A methionine on a helix of the target, a MobA/VirD2-like nuclease domain-containing protein from Sphingobacteriaceae, offered a flexible, nonpolar surface to a 94-residue helical minibinder. All structures and effects reported here came from a predictive model rather than experiment, and real binding may differ.

Target sequence: MMGKVVKSGRSFKGCVEYCMLKKGAEVLSADGIRSDTVAHAIADFNMQRKMRPSLGHAVGHIALNWSPEDAPVLTDEIMVAVAREYLAKMKISDTQVLMVRHHDTKHPHLHIVYNRVNNEGRTIDDANQRWKNVRASKALTLKHGFHIATGKNNVNRQNLNGADKVKYQIHDQIMALLPKAKSMAELQKLLLKQGIGIQYKYRSGTDEVQGISFSKGGYQFKGSEIDRNYSFGKISLQLAKNEQMFREEGKDLLPVDKQEQKKSLADELREILGHSQQDSPPVQDEKWSTSVKIEPPTRFTSGPLGDLFAPMAQLSDDVDDEAIHGRNRRRTKKARTNKR

Starting binder: MSKRERAIMRALRDLFRYYFPGPSSYESLAFAARQFLRYARLILKLLGLSPSFKRLAEKMRRRLKTMDDEELIKESKEFQKLFEEFEEEEKKER

Folding the sequences together gives this model.
Amino acid sequence: MMGKVVKSGRSFKGCVEYCMLKKGAEVLSADGIRSDTVAHAIADFNMQRKMRPSLGHAVGHIALNWSPEDAPVLTDEIMVAVAREYLAKMKISDTQVLMVRHHDTKHPHLHIVYNRVNNEGRTIDDANQRWKNVRASKALTLKHGFHIATGKNNVNRQNLNGADKVKYQIHDQIMALLPKAKSMAELQKLLLKQGIGIQYKYRSGTDEVQGISFSKGGYQFKGSEIDRNYSFGKISLQLAKNEQMFREEGKDLLPVDKQEQKKSLADELREILGHSQQDSPPVQDEKWSTSVKIEPPTRFTSGPLGDLFAPMAQLSDDVDDEAIHGRNRRRTKKARTNKR
Amino acid sequence: MSKRERAIMRALRDLFRYYFPGPSSYESLAFAARQFLRYARLILKLLGLSPSFKRLAEKMRRRLKTMDDEELIKESKEFQKLFEEFEEEEKKER
């Protein structure tokens, strides 16, 4: 597996159209954007870039490429999971992401488009991405046992050893499915759909679980042998963490604080602005959305939103032009001073 | 309302109009509502100058993590009422 980092671009239109309009293109993931149409994806990317209008090169584009020999093990879920690991290693997080699989070559490949303006309106640094890419690609190739095309007689050991090949397959499925499970029973159900069995090792004469093993295709491995984080204890901790996250969603649906939900967020804004008591529109509210019409996108580039963000963009992303030009290039590298 | 508060309200209204352009234009009310509330929060956080705006923005951030589709739509409808009131007030001041 090797990533190709495209130089940061200015046009989401050009990049998204290239990715989505290729014949046979499949959208595998869309985070914080609509992907039902190309126009919606472009518009949603462009909306978030307006939170940092001083960033001209807002378009991030990376292509991940695998060997044709890896194709049999690359499910959509595995490709997305590996791509998320890659983005984490590249320090690309908390932003809009589009993942599109192409089928125009023998090499399986996934295009990643991301917004360099993150979900908090801050710039994602693109410094040293070429070096980070080489490191990330190498680390993930080794971690997942992807094909290594090194030397004419250097046979990929992962492909020659049937047991090692299955071990990597189990690893990748656990990596993809563990975040989606809230209990060991649920994880077991998800893994079984992929032909992976779970076996427990008990302390002699007790019902205390000492270890976990995973099996596929007549091979069996201890969880800790697959990955140091896939021991029974560590998987159990991750499942408990997942359950806690799901319960927090459920708590807000069924809180005892029904009175707190009585006041809308709009009511709280009204109070801040000094609007204490304004009656709702008459009961003959037509279709509740009929009075609103979409405006041309140019209103957001020259309208109130653009005017409001201009001073903040200068404060956050301004390069100190008083410095000597040679040091300005190093300070431009430090433009990563935009923080959270 | 101050001049700056009016500008914030106009930006929030324009954002609302972008995501709720009319009955024939929406495909998922919940997605549109989530995006409207998410960017409304950012406008209030980044351009709101008072502690009250920052507290509201933080409350919105927390609630966005846990609101279901029905709650997202309901909250957005309440913003529609607020923007209708604001437009009526703008007409009176002309």
């Amino acid at each position: 597996m090797m990533g190709k980092v495209v130089k940061s671009g200015r046009s989401f239109k050009g990049c998204v159209e290239y990715c989505m309009l290729k014949k046979g293109a499949e959208v595998l993931s869309a985070d914080g954007i609509r992907s039902d149409t190309v126009a919606h994806a472009i518009a949603d990317f462009n909306m978030q870039r307006k939170m940092r209008p001083s960033l001209g090169h807002a378009v991030g584009h990376i292509a991940l490429n695998w060997s044709p020999e890896d194709a049999p093990v690359l499910t959509d879920e595995i490709m997305v999971a590996v791509a998320r690991e890659y983005l984490a290693k590249m320090k690309i997080s908390d932003t809009q992401v589009l993942m599109v699989r192409h089928h125009d070559t023998k090499h399986p490949h996934l295009h990643i488009v991301y917004n360099r303006v993150n979900n908090e309106g801050r710039t994602i640094d693109d410094a040293n991405q070429r070096w980070k890419n080489v490191r990330a690609s190498k680390a993930l190739t080794l971690k997942h046992g992807f094909h290594i095309a090194t030397g004419k007689n250097n046979v990929n050991r992962q492909n020659l050893n049937g047991a090692d090949k299955v071990k990597y397959q189990i690893h990748d499925q656990i990596m993809a499915l563990l975040p989606k499970a809230k209990s060991m029973a649920e994880l077991q159900k998800l893994l079984l759909k992929q032909g992976i069995g779970i076996q427990y090792k008990y302390r002699s004469g007790t019902d205390e679980v000492q270890g976990i093993s995973f099996s596929k295709g007549g091979y069996q491995f201890k969880g800790s042998e697959i990955d140091r984080n896939y021991s029974f204890g560590k998987i159990s901790l991750q499942l408990a963490k997942n359950e806690q996250m799901f319960r927090e969603e459920g708590k807000d649906l069924l809180p005892v604080d029904k009175q707190e939900q009585k006041k809308s967020l709009a009511d709280e804004l009204r109070e801040i602005l000094g609007h204490s008591q304004q009656d709702s529109p008459p009961v003959q509210d037509e279709k509740w959305s009929t009075s609103v019409k979409i405006e041309p996108p140019t209103r957001f580039t020259s309208g109130p939103l653009g005017d409001l963000f201009a001073p903040m963009a200068q404060l956050s992303d301004d390069v100190d032009d008083e410095a000597i030009h040679g040091r300005n290039r190093r300070r431009t590298k430090k433009a990563r001073t935009n923080k959270r | 309302m101050s001049k700056r508060e009016r500008a914030i309200m106009r930006a929030l209204r324009d954002l609302f109009r972008y995501y709720f352009p009319g009955p024939s234009s929406y495909e998922s009310l919940a997605f549109a509502a989530r995006q409207f509330l998410r960017y409304a929060r950012l406008i209030l956080k980044l351009l709101g100058l008072s502690p009250s705006f920052k507290r509201l923005a933080e409350k919105m951030r927390r609630r966005l993590k846990t609101m279901d589709d029905e709650e997202l739509i309901k909250e957005s409808k309440e913003f529609q009422k607020l923007f209708e009131e604001f437009e009526e007030e703008e007409k009176k001041e002309r």

Each mutant was compared with the parent sequence, the best design at that point. Replacements were always in the binder, and the residues they contacted belonged to the target.

## Mutant 1: Phe16→Leu and Leu42→Glu

Phe16 had no stable contact, while Leu42, in the second helix, rested against target Met51 and Glu120. The predicted effect was strongly negative. The binder shifted, Leu16 stayed uninvolved, and Glu42 kept only Met51. A carboxylate beside Glu120 may have been repelled, although the replacements were not tested separately.

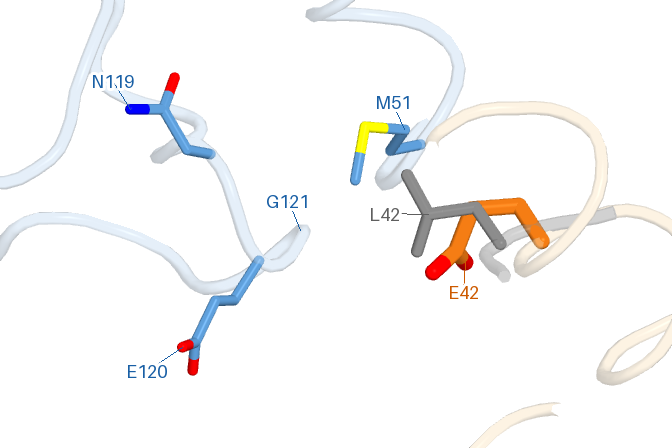
Leu42→Glu near target Met51, Asn119, Glu120 and Gly121, with the old side chain gray, the new one orange and target residues blue. The close-ups each come from a single predicted structure, whose polar contacts are dashed; the text counts only contacts that most of the models share.

## Mutant 2: Gln35→Arg

Gln35, in the second helix, grazed target Gly32. The mutant came out far behind in the prediction. The binder adopted a different pose in which Arg35 had no lasting partner, perhaps because a long, charged side chain fitted the original arrangement poorly.

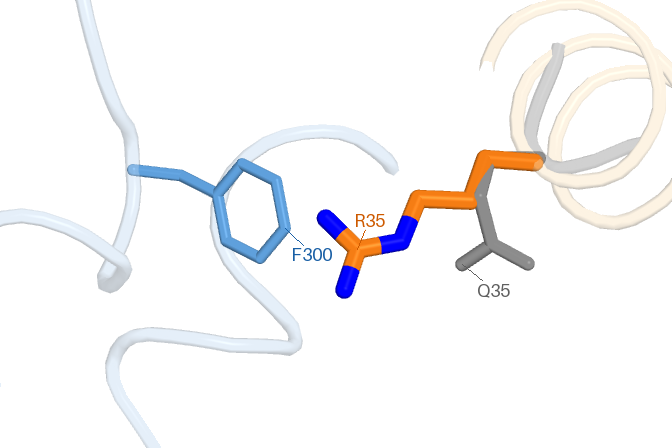
Gln35→Arg near target Phe300, with the old binder superimposed on the new pose.

## Mutant 3: Leu29→Ile

Leu29, also in the second helix, made no consistent contact. The calculation disfavored its replacement. Ile29 reached target Trp288, and binder Ile43 gained Phe309, so the contacts did not explain the decline.

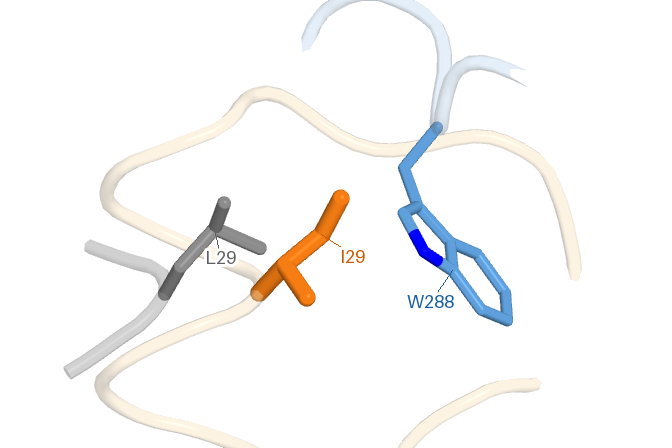
Leu29→Ile beside target Trp288.

## Mutant 4: Tyr39→Gln

From the second helix, Tyr39 lay against target Met47, Gln48 and Met51 and hydrogen-bonded to Gln48 and Gln96. The replacement was predicted to boost binding, and this mutant became the parent sequence. Gln39 retained only Met51, but binder Tyr18 gained contact with Ala43 and hydrogen bonds to Asp44, including its backbone. Removing the ring probably let the first helix settle better.

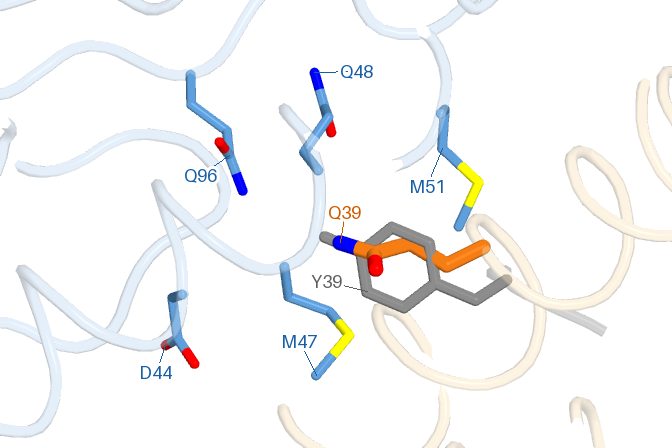
Tyr39→Gln among target Asp44, Met47, Gln48, Met51 and Gln96.

## Mutant 5: Phe20→Ala and Pro23→Leu

In the loop after the first helix, Phe20 touched target Trp288 and Pro23 touched Ser289. The pair was predicted to diminish binding. Both contacts disappeared as the binder moved. Loss of aromatic packing or of proline's rigidity could have been responsible.

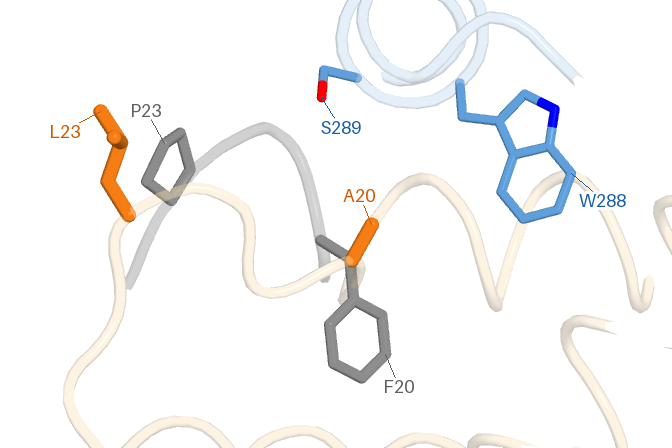
Phe20→Ala and Pro23→Leu near target Trp288 and Ser289.

## Mutant 6: Leu15→Phe and Ile43→Leu

Leu15, in the first helix, leaned on target Met47, and Ile43, in the second, on Met51. Together the replacements were predicted to be severely damaging. Phe15 reached both methionines, but Leu43 only brushed Met51, and binder Phe31 lost Gly32 as the pose changed. Either altered shape may have disturbed the fit around the methionines.

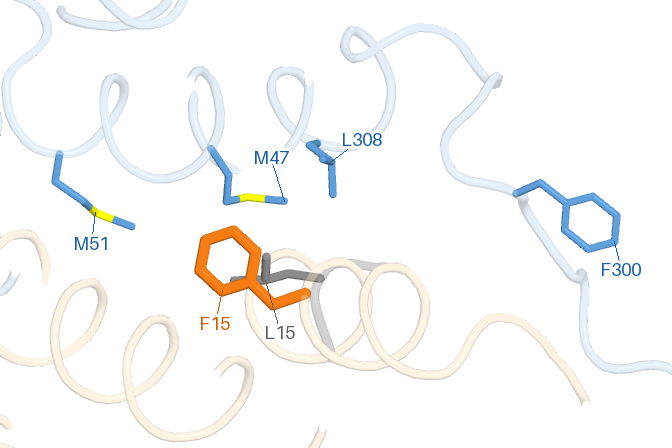
Leu15→Phe with target Met47, Met51, Phe300 and Leu308.

## Mutant 7: Leu15→Tyr and Arg41→His

Leu15 contacted target Met47, while Arg41, in the second helix, formed a salt bridge with Glu120. This mutant fell well behind its parent in the prediction. Tyr15 kept Met47, but His41 merely skimmed Asn119. The binder moved, losing its Tyr18 hydrogen bond to Asp44, its Ile43 contact with Met51 and its Lys45 salt bridge to Glu120. The ring at 15 and the lost charge at 41 were both plausible causes.

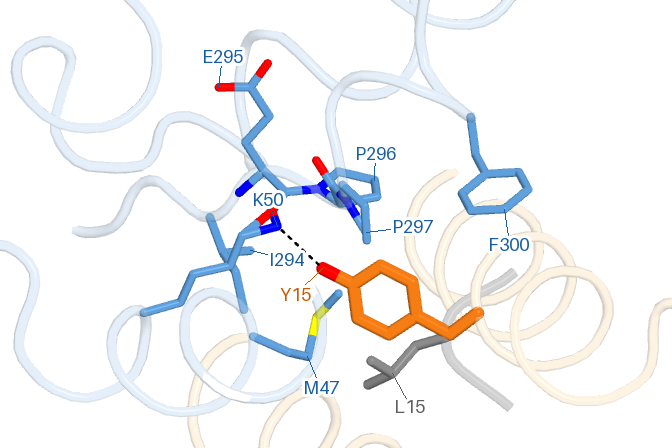
Leu15→Tyr near target Met47, Lys50, Ile294 to Pro297 and Phe300.

## Mutant 8: Leu46→Arg and Pro51→Arg

Leu46, late in the second helix, sat against target Met51 and Phe309, whereas binder Pro51, in the third, had no regular partner. The calculation favored the pair, and both were carried into the new parent sequence. Arg46 only grazed Met51 and Arg52, and Arg51 remained free. In the shifted pose, binder Arg62 met Asp252 while Lys45 lost its salt bridge to Glu120. The benefit therefore seemed indirect and could not be assigned to either replacement.

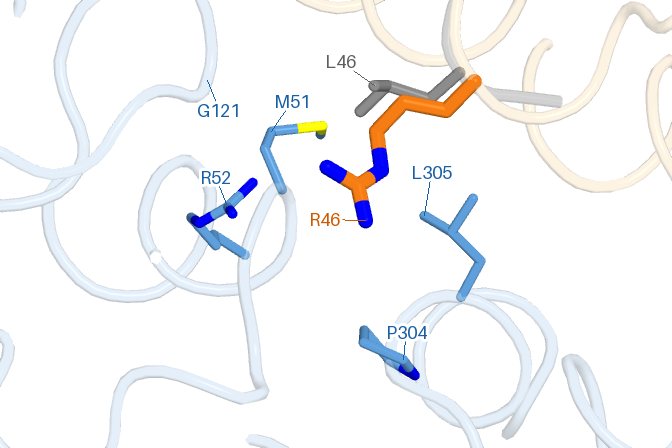
Leu46→Arg near target Met51, Arg52, Gly121, Pro304 and Leu305, with the old binder superimposed on the new pose.

## Mutant 9: Leu15→His

Leu15, still against target Met47, was here replaced alone. A large negative effect was predicted. His15 touched Met47 and Phe300, and the displaced binder gained contacts with Trp288 and Pro297. However, binder Glu5 lost its hydrogen bond to Ser276, and Gln39 left Met51. Together with the phenylalanine and tyrosine mutants, this suggested that rigid rings suited the position less well than leucine.

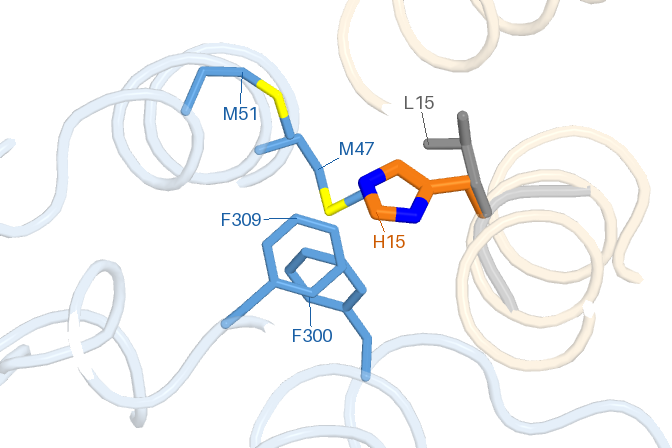
Leu15→His with target Met47, Met51, Phe300 and Phe309, the old binder being overlaid on the new pose.

## Mutant 10: Arg94→Gln

Arg94, the binder's last residue, had no persistent contact. Its replacement was predicted to be tolerated, without benefit, and was not kept. Gln94 was equally unengaged, which probably explained the result, although a shift brought binder Ile43 onto Phe309 and Leu47 onto Leu308.

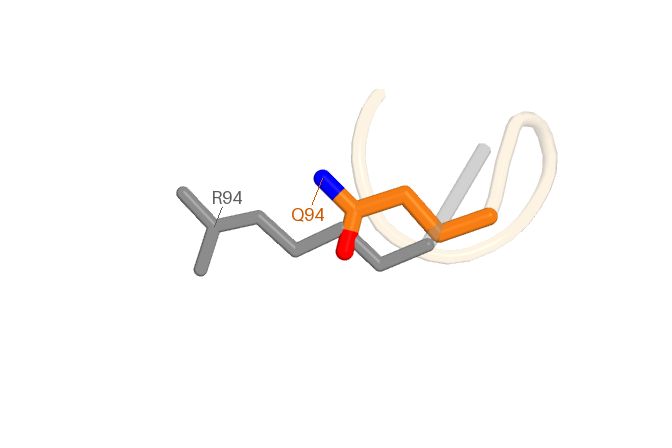
Arg94→Gln, with the old binder overlaid on the new pose and no target residue close enough to draw.

## Mutant 11: Arg46→Met and Glu93→Gln

Arg46 lightly touched target Met51 and Arg52, and Glu93, in the fourth helix, had no stable partner. The predicted effect was neutral, so the parent sequence stood. The pose moved, with Met46 resting on Met51 and Gln93 brushing Ser280. Position 46 apparently required neither a positive charge nor close nonpolar packing.

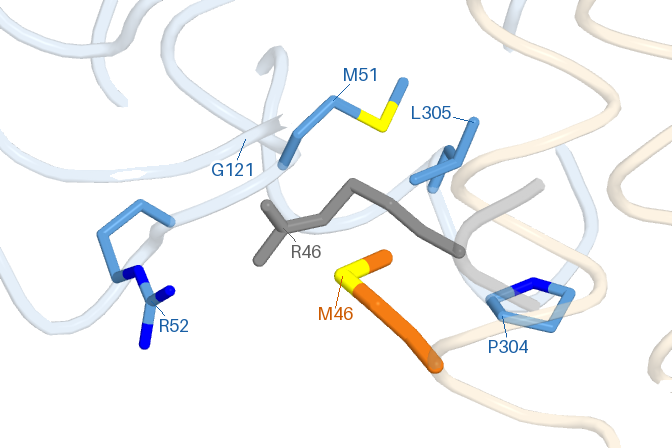
Arg46→Met near target Met51, Arg52, Gly121, Pro304 and Leu305.

## Mutant 12: Ile8→Thr and Arg10→Lys

Neither first-helix residue contacted the target consistently. The mutant came out level in the prediction and was set aside. Thr8 and Lys10 likewise stayed out of the interface, presumably why they mattered little, although binder Met1 slipped off Leu273.

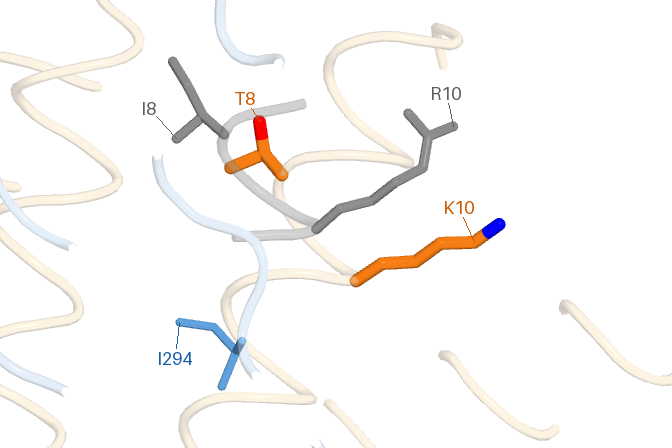
Ile8→Thr and Arg10→Lys, with target Ile294.

## Mutant 13: Gln39→Trp

Gln39 rested on target Met51. The calculation heavily disfavored this replacement. Trp39 touched both Gln48 and Met51, and the binder moved, bringing its Phe53 onto Leu273 but taking Arg62 off Asp252. As with the original tyrosine, a bulky ring seemed to make local contacts at the expense of the overall fit.

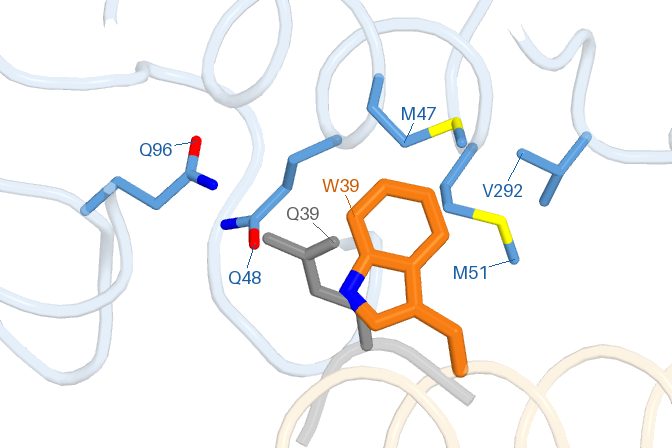
Gln39→Trp among target Met47, Gln48, Met51, Gln96 and Val292.

## Mutant 14: Arg62→Asn and Glu85→Tyr

Arg62, in the third helix, formed a salt bridge with target Asp252, as did Glu85, in the fourth, with Arg270. Predicted binding hardly changed, and the parent sequence was retained. Asn62 lost its partner, but Tyr85 lay against Arg270, and a shift paired binder Arg61 with Glu120. These contacts may have offset the lost bridges.

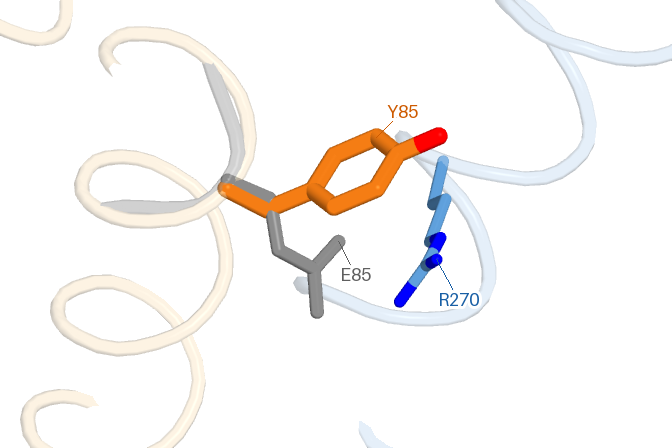
Glu85→Tyr beside target Arg270, with the old binder superimposed on the new pose.

## The final design and what the target favored

The best design was mutant 8, carrying Tyr39→Gln, Leu46→Arg and Pro51→Arg. It came out far ahead of the starting binder in the prediction, with a confidently modelled interface.

Final binder: MSKRERAIMRALRDLFRYYFPGPSSYESLAFAARQFLRQARLILKRLGLSRSFKRLAEKMRRRLKTMDDEELIKESKEFQKLFEEFEEEEKKER

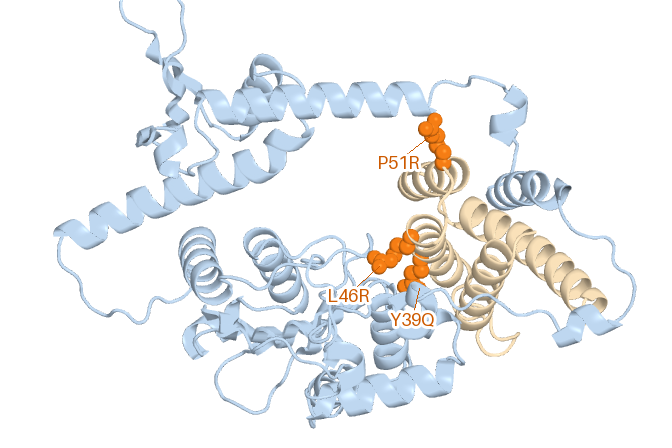
The final complex, with the target pale blue, the binder pale orange and side chains differing from the start as orange spheres.

The predictions favored aliphatic side chains around target Met47 and Met51, supplied by binder Leu15, Leu42 and Ile43, with glutamine rather than an aromatic residue at 39. Beside these, binder Tyr18 hydrogen-bonded to Asp44, Arg38 hydrogen-bonded to Gln48 and Asn119, and Arg41 supplied a positive charge for Glu120. A second nonpolar patch, on target Leu265, Leu269 and Ile272, was covered by binder Phe53, Leu56, Met60, Phe79 and Leu82, none of which was varied. Binder positions 8, 10, 46, 62, 85, 93 and 94 appeared more permissive.

The calculations argued against rings at 15 or 39, arginine at 35 and isoleucine at 29. On evidence from paired replacements only, they also discouraged an acid at 42, losing the charge at 41 and altering loop residues 20 and 23. Overall, they favored side chains that preserved the fit of the whole binder over those that merely added local contacts.